Reshaping a minibinder against an EthD domain

The starting design is a 72-residue minibinder that lays its beta strands across the helices and loops of an EthD domain-containing protein from Rhodobacterales. All structures and binding effects described here are computed predictions, not laboratory measurements.

Target sequence: MYTVAFIMKRKPGMSLEDFLAYYRDRHGPRMVELIKDKGLLAYEHFPVAAQKEGRYLAEDGPAYDAVSVYSFETEAQAEECWEMPEVIEDSAAFIDFDTMVALPTNRRTVFMFG

Starting binder: VEREIRRSVRRFRASGAQLREFTFPLPDGDLEIYVMQMRDRETGEPYYDVFRKREGAPKMEKRVVRLRDLEQ

Co-folded model of the target and the binder:
């Protein structure tokens, strides 16, 4: 199993609201359509939480806007997905690639309810 | 377009990044280029996936660039 986290900021000039809407309504469903049959085991979204009740009020809002976590059967399958023009094109519509962090990880479940 | 691709890969390599975007204003529209570093599984050598889209084009296109392509 190969797991990778992408930590993302919205493109310059995009509002957070528009970023989160694209992420939820377009990018998530589009990625599933493109890659679900290519060894995808899990795909999780972690959009930034509302700031009015949080203690993470930065001068211009949160430092990052979302985290996506993918798990694949193999690293080769994930790499093939990142090489798809359709994947890059949809991601480029809302993600600032110059600041995005790609973090390969070893998934470890310490506790899961159920 | 070949010149912009090679320039993008060279600038990308100097940056140490894993993925970068470059935009080139050309007479017939902007050219967007995205460069991603990959590794050949058999040799371990780097190669670069270059994705490009010209303003008005229907699809993003991919080109593989290897180190030997930069020296020509």
């Amino acid at each position: 199993m190969y797991t990778v986290a992408f930590i993302m900021k919205r493109k310059p000039g995009m509002s957070l609201e528009d970023f989160l809407a694209y992420y939820r309504d377009r990018h998530g469903p589009r990625m599933v359509e493109l890659i679900k049959d290519k060894g995808l085991l899990a795909y999780e979204h972690f959009p930034v939480a509302a700031q009015k009740e949080g203690r993470y009020l930065a001068e211009d809002g949160p430092a990052y806007d979302a985290v996506s976590v993918y798990s694949f059967e193999t690293e080769a399958q994930a790499e093939e997905c990142w090489e798809m023009p359709e994947v890059i094109e949809d991601s480029a519509a809302f993600i600032d690639f110059d600041t995005m962090v790609a973090l390969p990880t070893n998934r470890r479940t310490v506790f899961m309810f159920g | 377009v070949e010149r912009e691709i090679r320039r993008s890969v060279r600038r990308f390599r100097a940056s140490g990044a894993q993925l970068r975007e470059f935009t080139f204003p050309l007479p017939d529209g902007d050219l967007e280029i995205y460069v991603m570093q990959m590794r050949d599984r058999e040799t371990g050598e780097p190669y670069y996936d270059v994705f490009r889209k010209r303003e008005g084009a229907p699809k993003m296109e991919k080109r593989v660039v290897r180190l030997r392509d930069l020296e020509q």

The binder's first strand sets Leu19 against target Phe97, Arg20 against target Asp98 and Glu21 against target Lys11. Its second and third strands cover a mixed surface, where the target's hydrophobic Trp82, Pro85 and Ile88 lie among its acidic Glu79, Glu83 and Glu89. Each new design makes changes to the working design, meaning the best binder so far.

1. What happens on changing binder Tyr34 to Trp, Met36 to Asp and Phe51 to Val? The combination is predicted to be severely damaging and is dropped. These strand residues originally rest against target Trp82, Glu83, Pro85, Ile88, Ala92 and Phe97. The new design cannot be placed reliably, but lost hydrophobic contact and an added negative charge near target Glu83 are plausible causes.

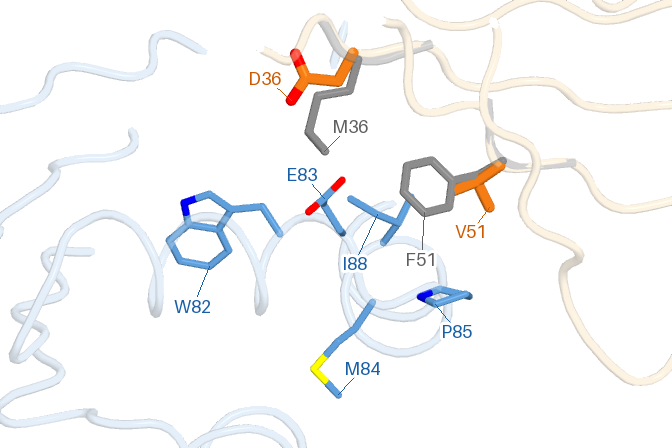
Phe51 to Val and Met36 to Asp, laid onto the earlier pose near target Trp82, Glu83 and Ile88, with old side chains gray, new ones orange and target residues blue. Dashes in these pictures mark polar contacts in a single prediction; some don't hold up in repeat predictions, and the text doesn't count them.

2. What about Tyr34 to Val, Gln37 to Glu and Met38 to Lys, all in the second strand? This is expected to be a stronger binder and becomes the working design. Val34 keeps target Phe97 and trades Ala92 for Ile88, while position 37 still has no lasting contact. Lys38 and the binder's existing Lys62 form salt bridges to target Glu83, which loses its contacts with binder Met36, Tyr47 and Asp49. Charge pairing and hydrophobic fit may both contribute.

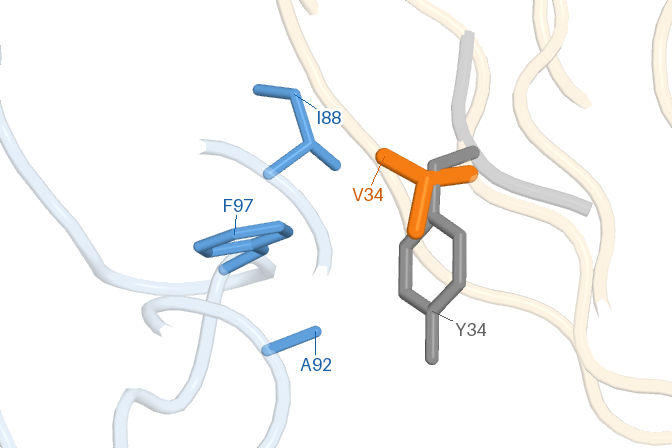
Tyr34 to Val beside target Ile88, Ala92 and Phe97.

3. How does the binder fare with Arg20 to Ala, Glu21 to Arg and Lys53 to Arg? It is expected to be a much weaker binder, and the changes are discarded. The old residues form salt bridges with target Asp98, Lys11 and Glu89, respectively. No dependable pose emerges, though removing one charge and reversing another probably spoils the first strand's pairing with the target.

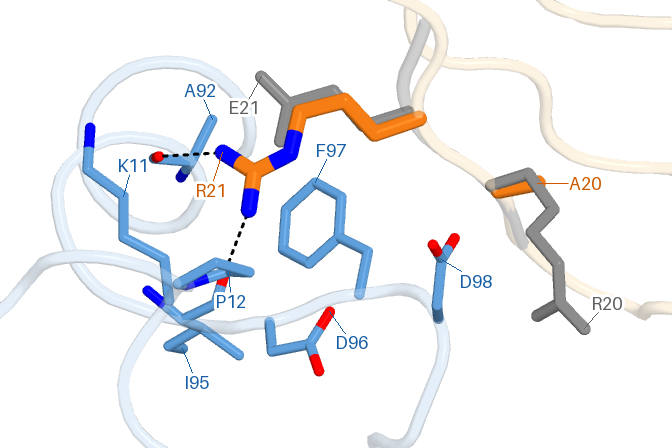
Glu21 to Arg and Arg20 to Ala near target Lys11, Phe97 and Asp98.

4. What does Asp49 to Val do in the third strand? The change is predicted to be advantageous and joins the working design. Asp49 holds a negative charge close to target Glu83, whereas neutral Val49 only grazes it. Binder Lys38 also settles against that glutamate and gains a salt bridge to target Glu79. The benefit probably comes from relieving repulsion, since valine itself adds little contact.

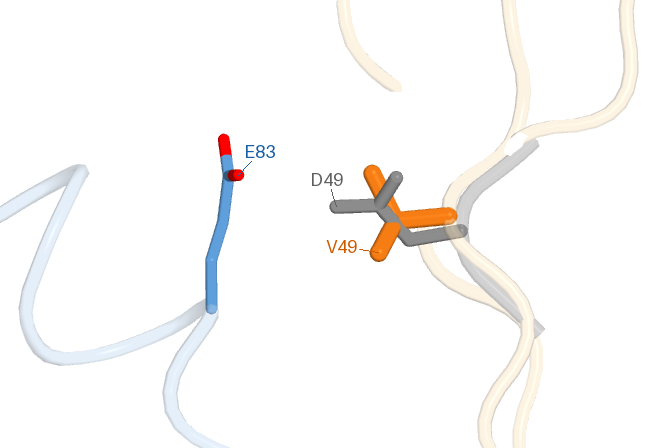
Asp49 to Val next to target Glu83.

5. What follows from Lys59 to Arg, in a binder loop? It is predicted to be tolerated, with no clear gain, so Lys59 stays. Both side chains are positive and only brush target Glu89, which likely leaves little to distinguish them.

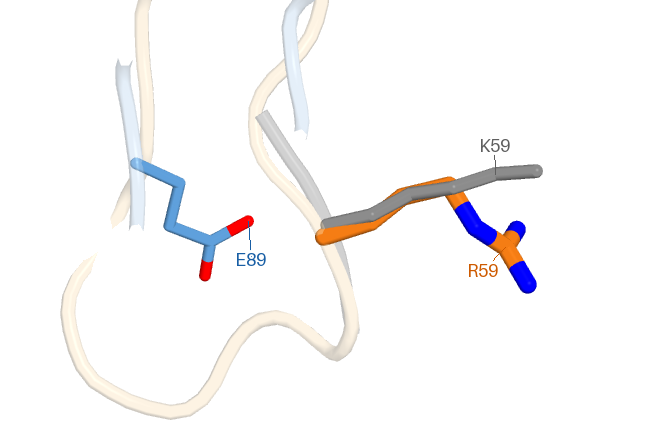
Lys59 to Arg near target Glu89.

6. How does the second strand take Val34 to Phe? The change is predicted to be highly damaging, and valine stays. Phe34 retains target Ile88 and Phe97 and adds Ala92, and binder Gln18 gains a hydrogen bond to the backbone of target Ala102. However, binder Met60 loses its backbone hydrogen bond to target Glu89. The larger ring may shift how the binder sits, at a cost the added contacts cannot repay.

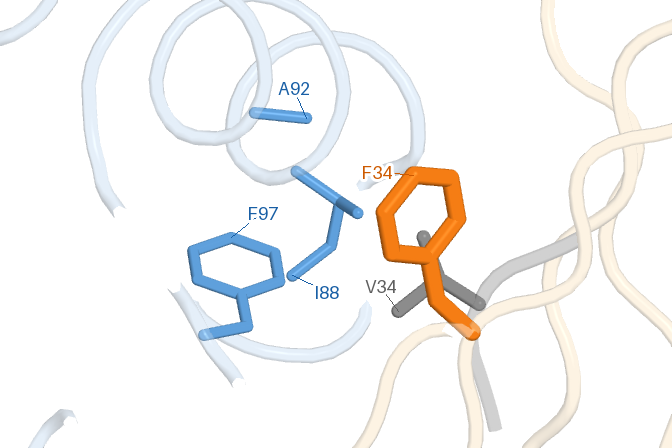
Val34 to Phe among target Ile88, Ala92 and Phe97.

7. What if Val34 to Tyr comes with Lys62 to Arg and Val64 to Thr in the fourth strand? A far weaker binder is expected, and the working design stands. Arg62 preserves the salt bridge to target Glu83, and position 64 makes no regular contact either way. Tyr34 adds target Ala92, as phenylalanine does, and binder Met60 again loses its backbone bond. That resemblance points to position 34, although this design does not isolate it.

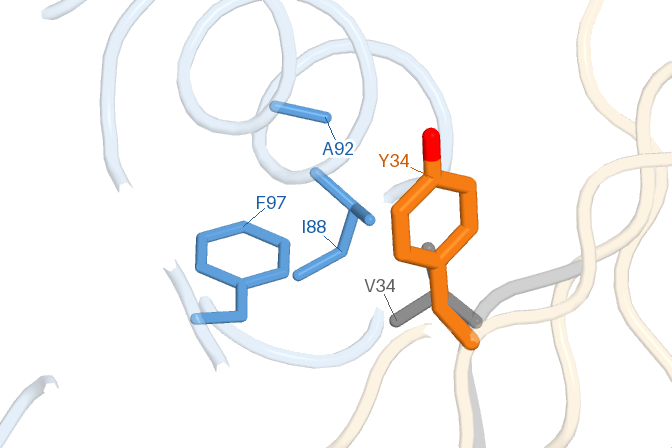
Val34 to Tyr with target Ile88, Ala92 and Phe97.

8. What comes of Val34 to Met? This too is predicted to be severely damaging and is left behind. Methionine meets the same target residues as valine, Ile88 and Phe97, yet the bond between binder Met60 and target Glu89 disappears once more. Even a flexible chain seems too long here, suggesting that compact valine, which also suits a beta strand, lets the binder seat better.

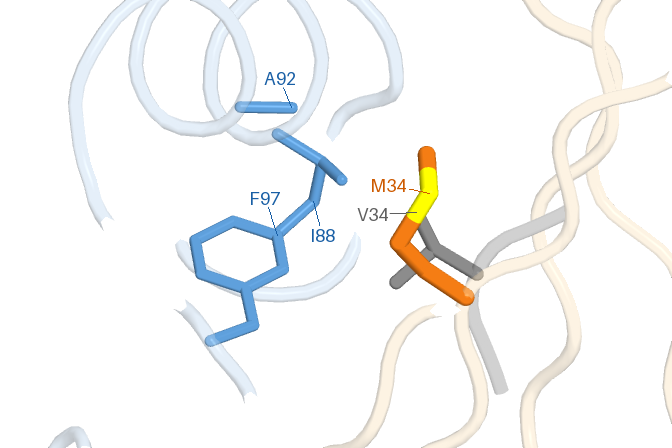
Val34 to Met beside target Ile88, Ala92 and Phe97.

9. How do Met36 to Gln, Lys38 to Arg and Lys59 to Glu act together? They are predicted to be very damaging, and none is kept. Gln36 replaces methionine's contact with target Trp82 by a hydrogen bond to its backbone. Arg38 keeps the salt bridges to target Glu79 and Glu83, and binder Arg41 gains one to the former. Lost hydrophobic contact may outweigh these polar gains, and Glu59 also brings a like charge to the fringe of target Glu89.

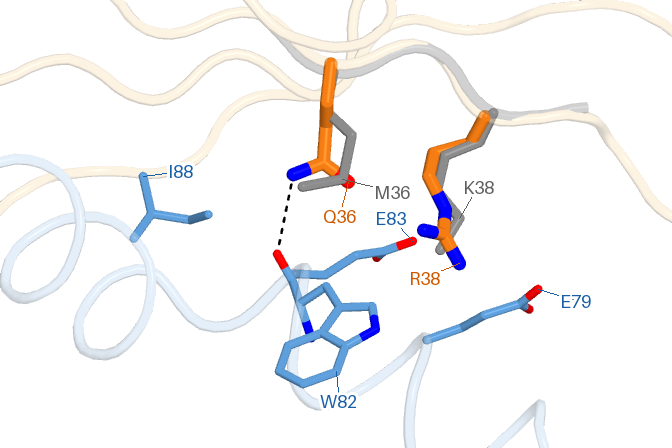
Lys38 to Arg and Met36 to Gln near target Glu79, Trp82 and Glu83.

10. What is the effect of Val9 to Ala, Lys38 to Arg and Arg63 to Gln? The result is expected to be a weaker binder and is set aside. Like lysine, Arg38 pairs with target Glu79 and Glu83. Position 9 in the binder's helix and position 63 in its fourth strand have no persistent target contact before or after. The contacts do not explain the loss.

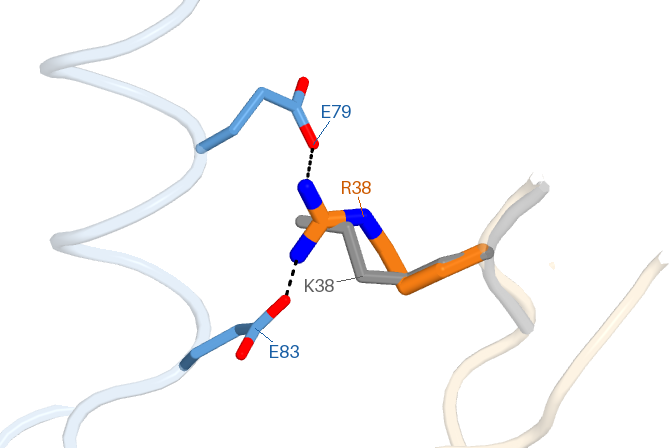
Lys38 to Arg with target Glu79 and Glu83.

11. Where do Glu21 to Asp and Phe51 to Arg lead? The pair is predicted to be severely damaging and is not adopted. Glu21 normally pairs with target Lys11, while Phe51 lies across target Glu83, Pro85 and Ile88. The new pose is too uncertain to read, but the shorter aspartate may struggle to reach its partner, and arginine is probably a poor substitute for a ring on a largely hydrophobic patch.

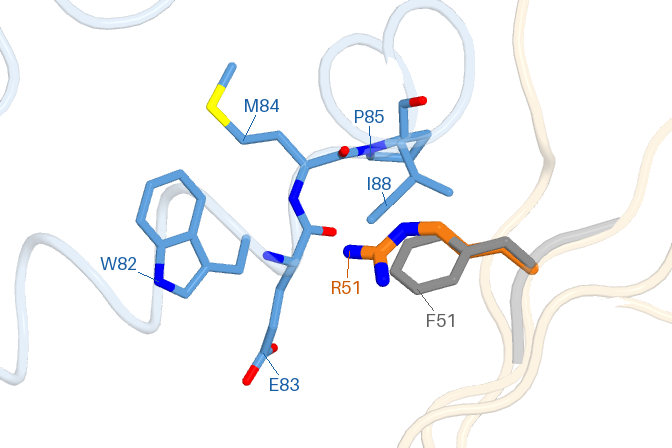
Phe51 to Arg, laid onto the earlier pose near target Glu83, Pro85 and Ile88.

12. What does Met36 to Trp do on its own? It is expected to give a much weaker binder, so methionine remains. Either side chain leans on target Trp82, and the contacts offer no clear explanation. A rigid, bulky ring may simply fit this spot less well than a flexible chain.

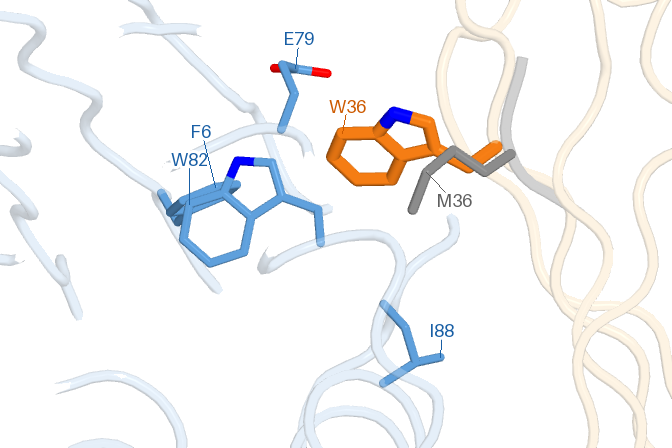
Met36 to Trp near target Phe6, Glu79, Trp82 and Ile88.

13. How about Arg41 to Leu with Lys62 to Glu? These changes are predicted to be highly damaging and are dropped. In its loop, Leu41 gives up only a glancing contact with target Ala76. Glu62 turns a salt bridge with target Glu83 into a meeting of negative charges, which makes it the likelier cause.

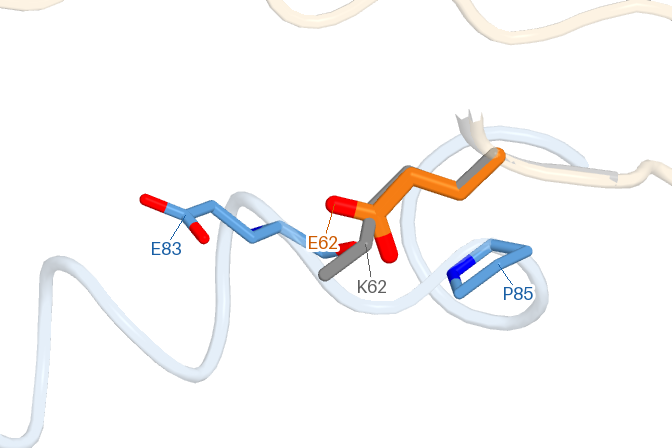
Lys62 to Glu beside target Glu83 and Pro85.

14. What happens with Lys62 to Arg alone? It is predicted to be tolerated, leaving binding about level, and the working design keeps lysine. Arg62 holds the salt bridge to target Glu83 and adds contact with target Pro85. Positive charge seems to matter more than which residue supplies it, strengthening the suspicion against Tyr34 in design 7.

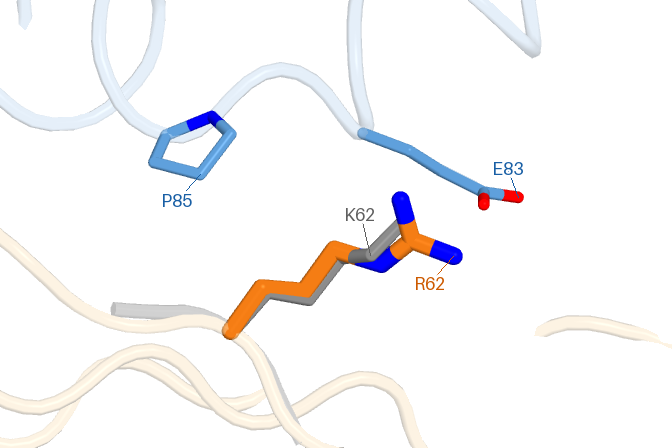
Lys62 to Arg beside target Glu83 and Pro85.

15. What results from Phe12 to Val in the helix and Lys53 to Arg in the third strand? Together they are predicted to be advantageous, and both enter the working design. Position 12 has no lasting target contact in either form, and Arg53 only skims target Glu89, giving up lysine's salt bridge. Elsewhere, binder Arg20 gains a hydrogen bond to the backbone of target Asp98. That may help, but neither change can be credited separately.

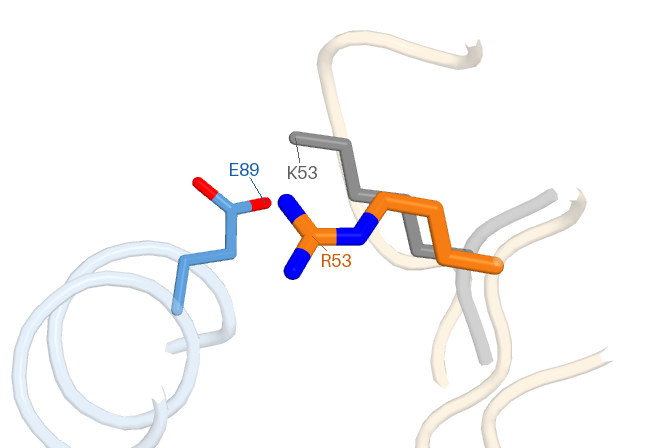
Lys53 to Arg near target Glu89.

16. How does the binder respond to Lys38 to Arg with Arg53 to Lys? The pair is predicted to be tolerated but brings no clear benefit, so it is not carried forward. Lys53 recovers its salt bridge to target Glu89. Arg38 keeps the salt bridge to target Glu83 but loses the one to Glu79, and binder Arg20 loses its bond to the backbone of target Asp98. These shifts may roughly cancel.

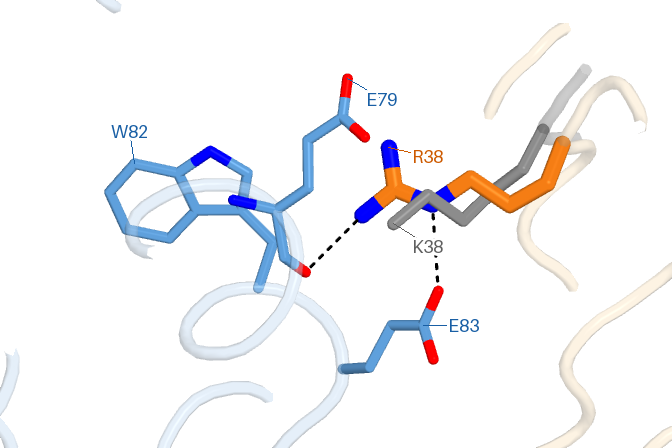
Lys38 to Arg among target Glu79, Trp82 and Glu83.

17. What does Met60 to Ile do in its loop? A weaker binder is expected, and Met60 stays. Methionine rests against target Ile88 and Glu89, with a backbone hydrogen bond to the latter. Isoleucine exchanges target Ile88 for Pro85 and loses that bond, perhaps because it is shorter and branched. A new salt bridge from binder Arg53 to target Glu89 apparently does not compensate.

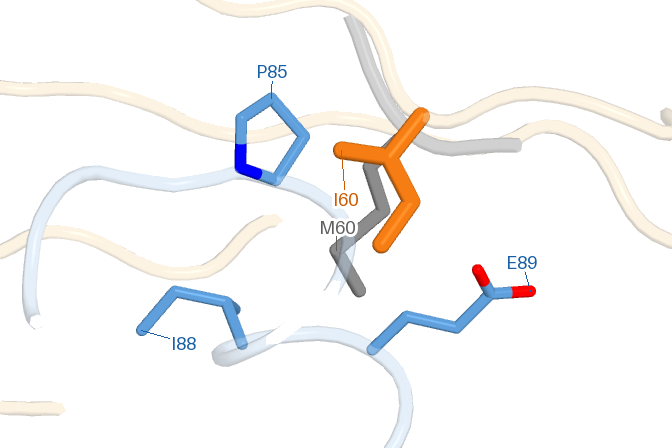
Met60 to Ile near target Pro85, Ile88 and Glu89.

The best overall is design 15, expected to be a much stronger binder than the start, with a confidently predicted interface. It carries Phe12 to Val, Tyr34 to Val, Gln37 to Glu, Met38 to Lys, Asp49 to Val and Lys53 to Arg.

Final binder: VEREIRRSVRRVRASGAQLREFTFPLPDGDLEIVVMEKRDRETGEPYYVVFRRREGAPKMEKRVVRLRDLEQ

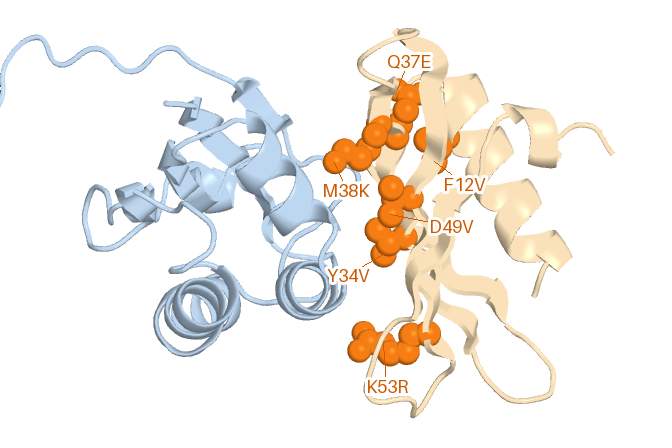
The final complex, with the target pale blue, the binder pale orange and side chains that differ from the start as orange spheres.

Against this target, the predictions favor hydrophobic side chains of well-matched size: compact Val34 against target Ile88 and Phe97, flexible Met36 against target Trp82, and Met60 reaching target Ile88 while making a backbone hydrogen bond to target Glu89. Aromatic Phe51 on the binder covers target Pro85 and Ile88, though it is never changed alone. The same caution applies to binder Arg20 and Glu21, which hold target Asp98 and Lys11, next to the unvaried Leu19 on target Phe97.

Around target Glu79 and Glu83, the predictions favor positive side chains at binder positions 38 and 62 and a neutral one at 49. They disfavor acidic residues facing that patch, longer side chains at 34, bulk at 36, and probably polar replacements at 36 or 51. Extra contacts alone are a poor guide, since several designs gain them and are still predicted to bind more weakly.